The target is a DUF1858 domain-containing protein from Syntrophotalea: MKKHIINGEMKIWDVIQDYPETYGIFRQFGYPDIRKGDTAVTSHFMKLRTAAHAYHIDLDKLLEALNDAIAGHDRGACATRH

The starting antibody Fv, numbered sequentially along each chain: VH: QVQLQESGPGLVAPSQSLSITCTVSGFSLSSSTVNWVRQPPGKGLEWLGMITSYGLTAYNSALKSRLSISKDNSKSQVFLKMNSLHTDDTARYYCARLTPDDMGYWGQGTTVTVSS VL: DIVLTQSPASLSASVGETVTITCRASGNIRGLVAWYQQKQGKSPQLLVYYTSNLADGVPSRFSGSGSGTQYSLKINSLQPDDFGSYYCQHLISSPFTFGGGTKLEIK

Here is the predicted structure of the unmutated complex.
């Protein structure tokens, strides 16, 4: 159930690895491009809540956008477990 | 309980290589970043580099040509190698968890003396 | 590379006094600063992370503040156990440098 829900305790790189469709949403909210320079390094250990605080991003809105982008994943996986 | 422990050679001759092993317990290297820090006698802390959970490395720019960090997740070990040692490399060497979202856990450190 | 300048480099204070240690960054570090205490002969210990969050077990007489390029660690009502060295570190970008340290001596 919760394994398809993106939350503030997840690391940026883990989110993008699990859900590549979320990549562009971070840039839309003002986070630096994770493919470039030091941002690539820090994305491997920075949690979403930390990034939101440091870059003045509304965490609730970021999480809503990320979870909206992956809604199709949850539908298929969760239905087959029950 | 989170623990990190460094193991190194103690005394090393100039121009040789330094190898230090950090053995961790209470957490997985597949989910955490480990940093290396040194402290020369009577001086401040100097960040050397890190290895992330996914194996990405970053190094102190002044030392980058001489440093190599690697790990073995299955053995819970992180390795620091430094080539071309000089007496200025005499220091206490620490491994630690220092990234913003990890709690600050330090090993006890191991002293390395570079001397003829 | 971002350089952290700590001041003062050393200070002496009496038990019960309040002291402030500062850390100035050469570029914006966005609150990604940590403070460490190192007692003589011991490993550093985390006091404060993300500017103002106290690490577990750290007394509330320690507090951190700041933004942008200016950060401070404040110690209210100094205790004998507070003597030692204090370091700031930024975690915004590689290299994740430390400040030069502040040695606090208790009179």

All structures and binding outcomes here are computed predictions, not measurements.

The first design combines heavy-chain S31E and light-chain S94T. S31 hydrogen-bonds through its backbone to target K11, while S94 only grazes target D38. The pair is predicted to strengthen binding and becomes the running best. E31 keeps the backbone bond, and T94 now bonds to D38 through both backbone and side chain, a plausible but unisolated source of the gain.

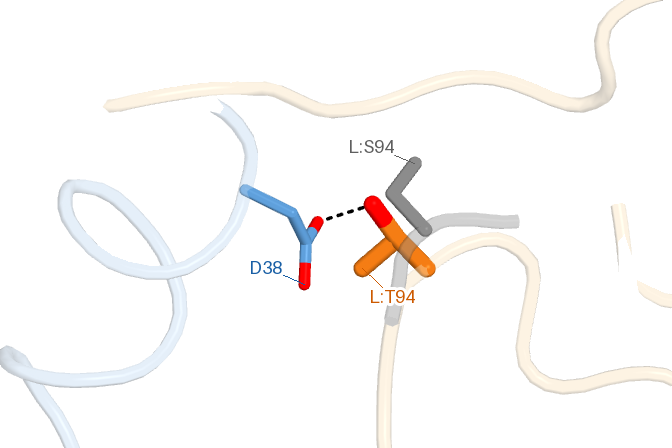
Light-chain S94T beside target D38, with the old side chain gray, the new one orange and the target blue. Only one of the repeated predictions is pictured each time, with dashes for its possible hydrogen bonds; only those that persist from model to model count as bonds in the text.

Heavy-chain L56T shortens a residue lying against target H44, and heavy-chain G104D adds charge at a position without steady contact. The calculation disfavors this design. T56 still meets H44, but heavy-chain D101 loses its salt bridge to target R49, perhaps because D104 disturbs their shared loop.

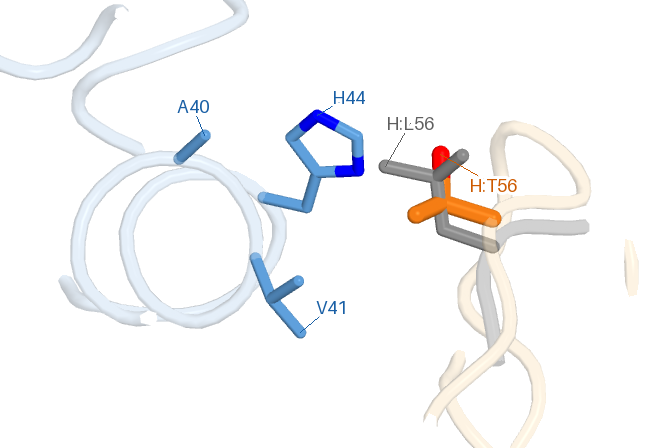
Heavy-chain L56T with target A40, V41 and H44.

Light-chain Y50A removes a ring resting on target T50 and H53. The result is a predicted gain, and the replacement is kept. Alanine makes no lasting contact, so the ring seems dispensable, though the contacts do not explain the improvement.

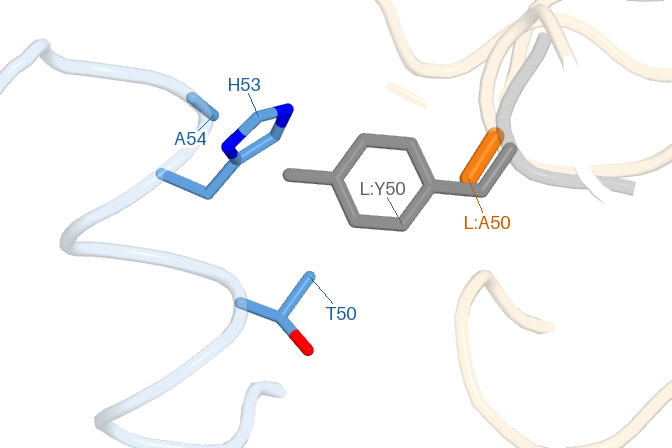
Light-chain Y50A with target T50, H53 and A54.

Next come heavy-chain Y54V and D101E with light-chain L32Y. Y54 touches target W13, D14 and H44; D101 engages target K47, R49 and T50; L32 meets target A54. The predicted loss is large. No reliable binding arrangement emerges, possibly because three separate patches change shape together.

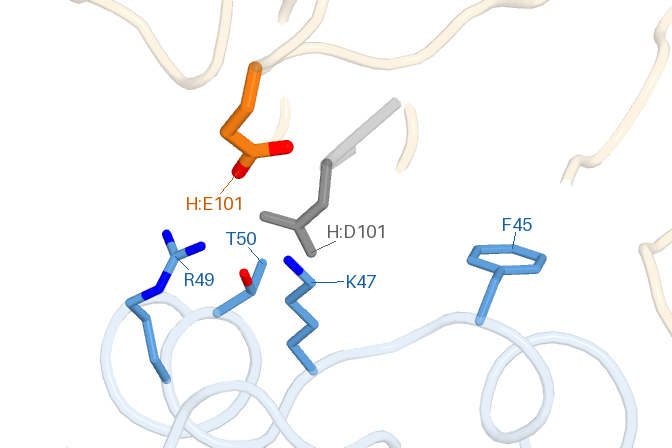
Heavy-chain D101E, laid onto the earlier pose, with target F45, K47, R49 and T50.

Heavy-chain T99R, light-chain I92L and light-chain T94Y alter contacts with target F45, Y55 and D38, respectively. Together they are predicted to destabilize the complex severely. R99 lies near target K11, Y94 loses the D38 hydrogen bonds, and L92 hardly reaches Y55. Charge repulsion and lost bonds probably both contribute.

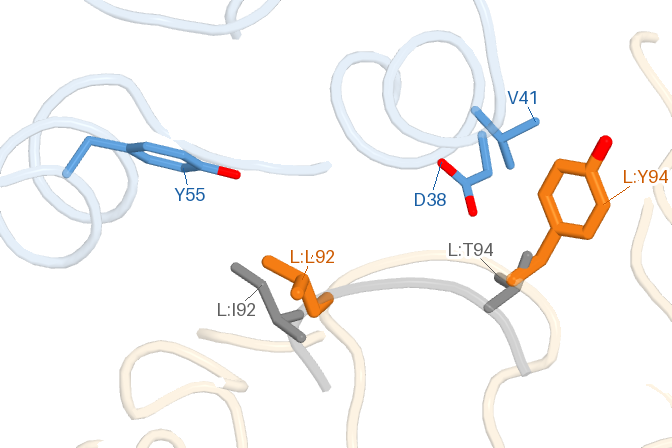
Light-chain T94Y and I92L with target D38, V41 and Y55.

Heavy-chain T52S and T99V replace threonines that touch target H44 and F45, respectively. This design is strongly disfavored by the calculation. S52 retains H44, but V99 has no steady partner. Valine resembles threonine in shape, so the T99 hydroxyl may help organize its loop, although T52S could also be responsible.

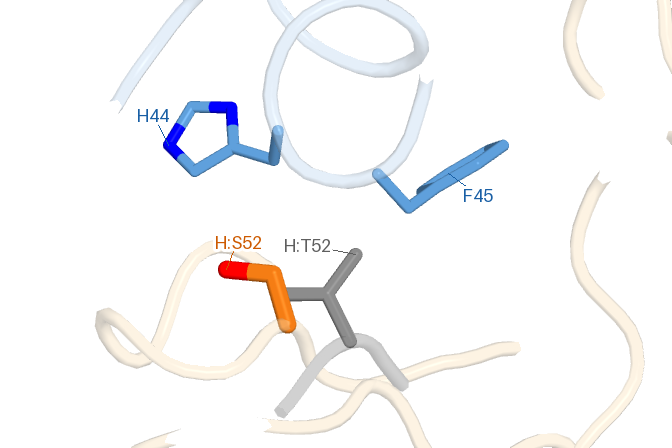
Heavy-chain T52S with target H44 and F45.

Light-chain R30Y, S93T and T94R follow. R30 contacts target Y55 and bonds to the backbone of target A54, S93 skims target D38 and T42, and T94 bonds to D38. Binding is predicted to weaken greatly. R94 forms a salt bridge with D38 and T93 leans on it, but Y30 loses the A54 hydrogen bond, which may be part of the cost.

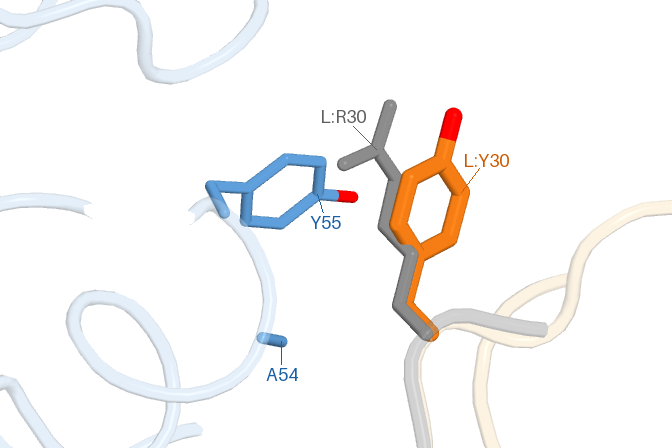
Light-chain R30Y with target A54 and Y55.

Heavy-chain T52G and L56R change two neighbors of target H44, with L56 also covering target V41. A large predicted loss follows, and the complex cannot be modelled with confidence. Glycine may loosen the loop, while arginine may suit the nonpolar valine poorly.

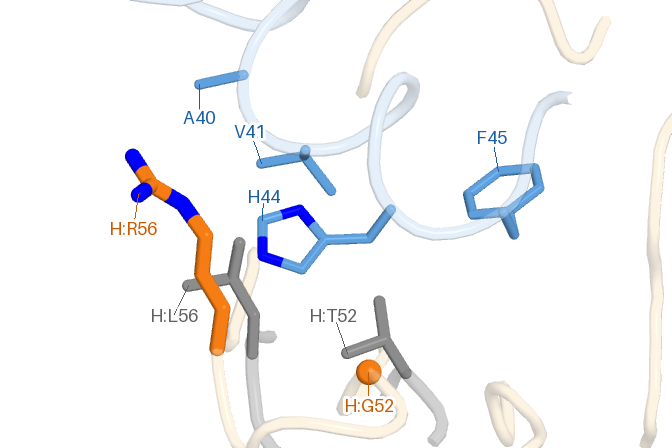
Heavy-chain L56R and T52G with target A40, V41, H44 and F45.

Heavy-chain P100L alone replaces the proline nestled against target F45 and M46. It is predicted to be very harmful, leaving the antibody's placement uncertain. Proline probably supplies a compact fit and a backbone constraint that leucine cannot.

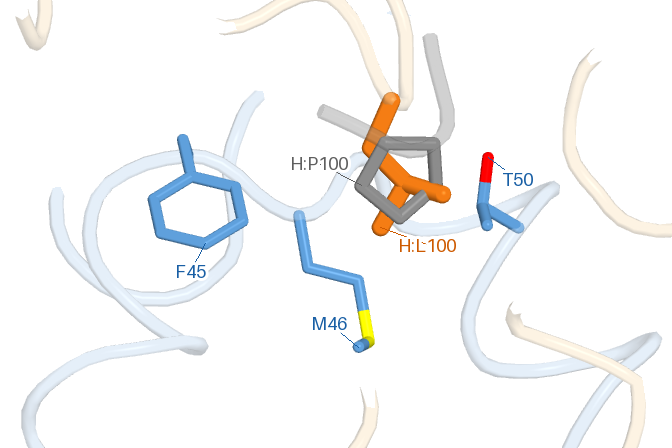
Heavy-chain P100L with target F45, M46 and T50.

Light-chain F96Y adds a hydroxyl to a ring touching target F45. The calculation strongly disfavors it. The ring contact survives, so contacts alone give no explanation; burying a polar group without a partner is one possibility.

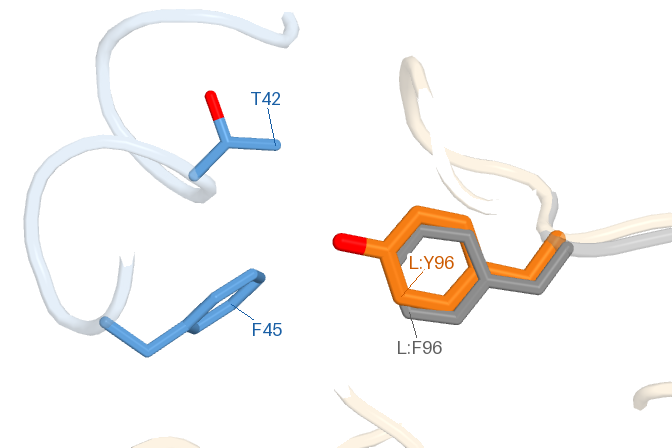
Light-chain F96Y with target T42 and F45.

Light-chain T94R, now by itself, replaces the threonine bonded to target D38. It is predicted to weaken binding. Arginine keeps the backbone bond, adds a salt bridge and reaches target V41, yet heavy-chain T99 leaves target F45. The longer side chain may shift the fit elsewhere.

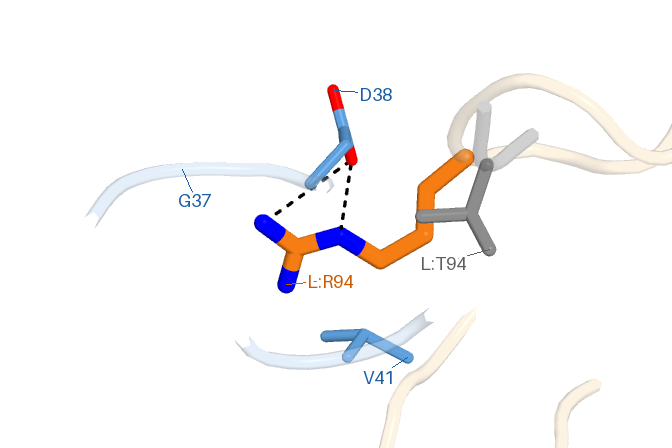
Light-chain T94R with target G37, D38 and V41.

Heavy-chain Y54Q changes the ring at target W13, D14 and H44, while light-chain I92A trims the partner of target Y55. The outcome is a predicted loss. Q54 still touches W13 and H44 but drops the D14 hydrogen bond, and A92 no longer reaches Y55. Either could matter.

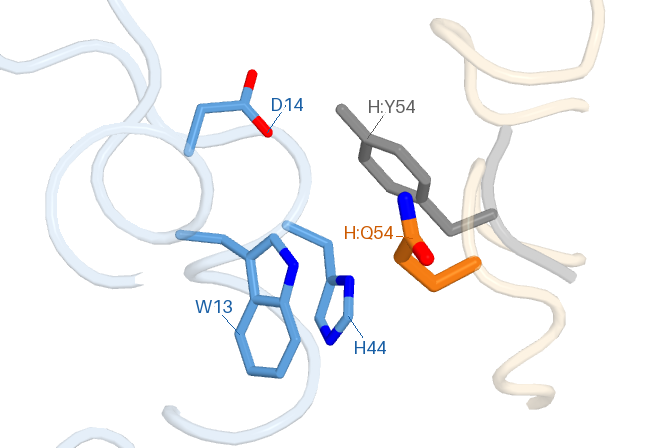
Heavy-chain Y54Q with target W13, D14 and H44.

Heavy-chain L56T returns with heavy-chain A58S and light-chain T51A. L56 covers target V41 and H44, A58 brushes V41, and T51 has no regular contact. The calculation favors this design, making it the running best. T56 keeps both contacts, S58 grazes target D38, and A51 stays clear, so the cause is unresolved. The result does suggest that heavy-chain G104D was the liability in the earlier pairing.

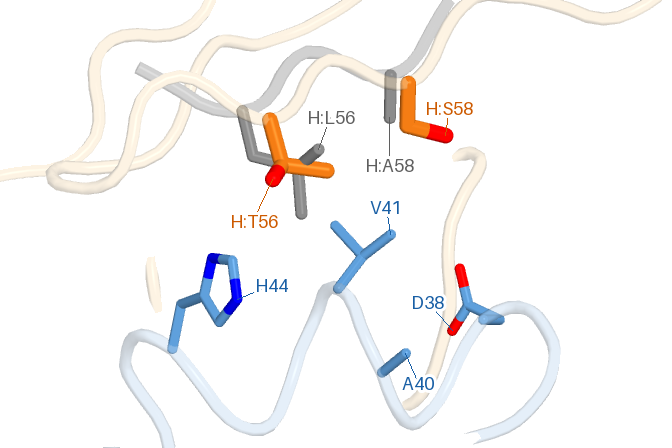
Heavy-chain L56T and A58S with target D38, A40, V41 and H44.

Heavy-chain T57I and light-chain L91F alter positions without steady contacts, while light-chain T94S restores serine at target D38. The combination is predicted to be harmless but no better, and is not kept. F91 reaches target F45, whereas S94 retains only its backbone bond and heavy-chain D101 loses its salt bridge. These effects may cancel.

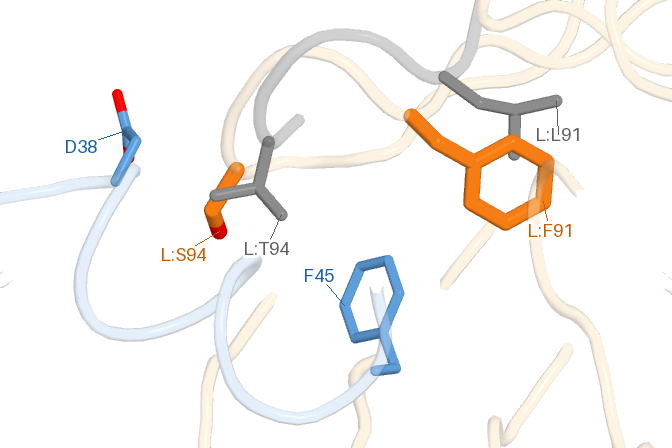
Light-chain T94S and L91F with target D38 and F45.

Heavy-chain M50Q and T99M replace two partners of target F45, and heavy-chain Y54R replaces the ring at target W13, D14 and H44. The design is predicted to destabilize the complex greatly. No dependable structure results, plausibly because both aromatic patches lose their fit.

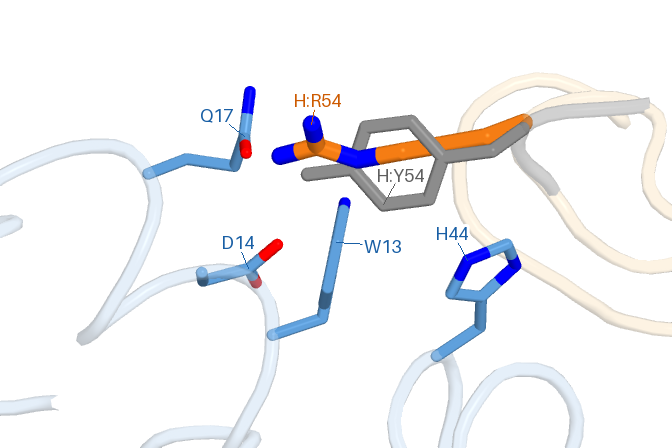
Heavy-chain Y54R, laid onto the earlier pose, with target W13, D14, Q17 and H44.

Heavy-chain T56D puts a charge where threonine meets target V41 and H44. Predicted binding weakens sharply. Aspartate keeps only H44, and the heavy-chain contacts from T99 to target F45 and the D101 salt bridge also disappear. A carboxylate probably lacks the nonpolar surface that leucine and threonine offer V41.

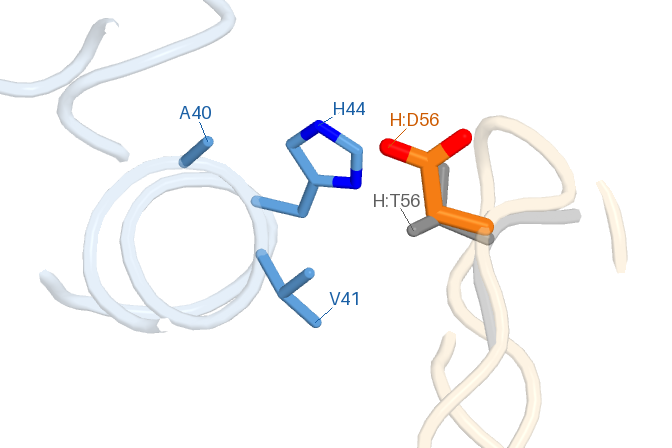
Heavy-chain T56D with target A40, V41 and H44.

Heavy-chain Y54F removes just the hydroxyl that bonds to target D14. This replacement is predicted to be harmful. The ring still lies against target W13 and H44, which points to the missing hydrogen bond as the cause.

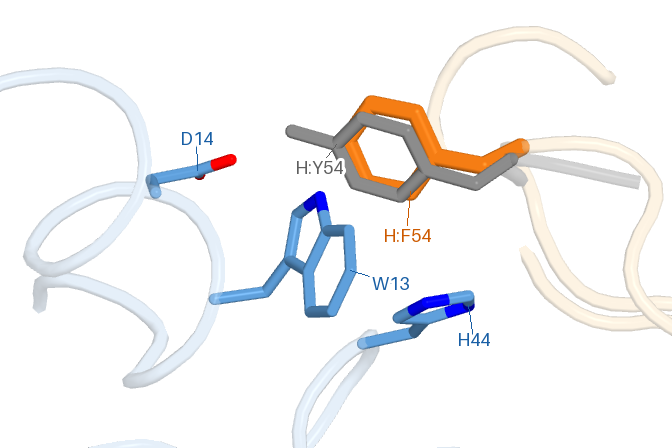
Heavy-chain Y54F with target W13, D14 and H44.

Light-chain I92V shortens the side chain touching target Y55. Predicted binding is essentially unchanged, and the running best stands. Valine leaves Y55 and only brushes target T42, suggesting that this Y55 contact contributes little.

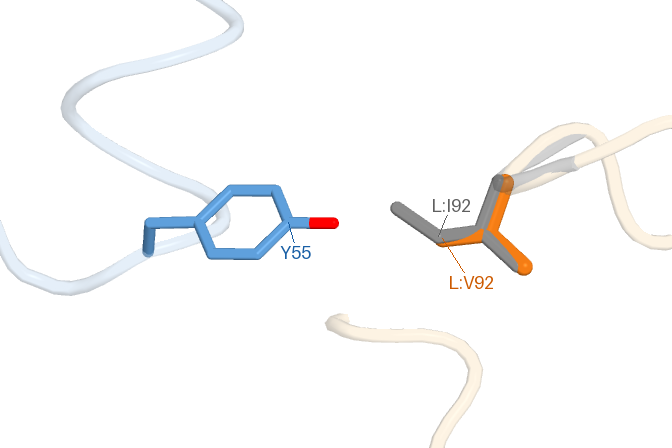
Light-chain I92V with target Y55.

The overall best carries heavy-chain S31E, L56T and A58S with light-chain Y50A, T51A and S94T. It is strongly favored over the start, and its interface is confidently predicted.

Its sequence: VH: QVQLQESGPGLVAPSQSLSITCTVSGFSLSESTVNWVRQPPGKGLEWLGMITSYGTTSYNSALKSRLSISKDNSKSQVFLKMNSLHTDDTARYYCARLTPDDMGYWGQGTTVTVSS VL: DIVLTQSPASLSASVGETVTITCRASGNIRGLVAWYQQKQGKSPQLLVYAASNLADGVPSRFSGSGSGTQYSLKINSLQPDDFGSYYCQHLISTPFTFGGGTKLEIK

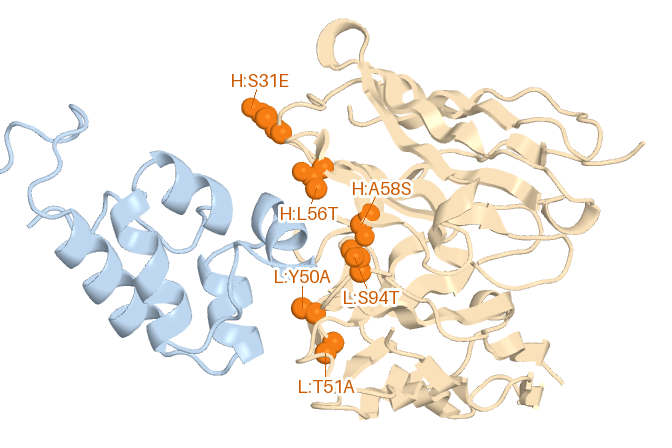
The final complex, with the target pale blue, the binder pale orange and side chains differing from the start as orange spheres.

The predictions favor a close, largely nonpolar enclosure of target F45 by heavy-chain M50, T99 and P100 and light-chain F96, with the clearest evidence for the proline and phenylalanine. Heavy-chain position 54 is best served by tyrosine, whose ring meets target W13 and H44 while its hydroxyl reaches D14. Heavy-chain position 56 suits an uncharged side chain with some nonpolar surface for target V41.

Among polar contacts, the favored designs use a small hydrogen-bonding threonine at light-chain 94 for target D38. They also retain heavy-chain D101 at target R49 and T50, heavy-chain T52 at target H44, and light-chain R30 at the target A54 backbone, though none of these three is tested alone. Light-chain positions 50 and 92 tolerate smaller residues. The predictions argue against leucine at heavy-chain 100, negative charge at heavy-chain 56, a hydroxyl on light-chain F96, and arginine at light-chain 94, even though it offers a salt bridge.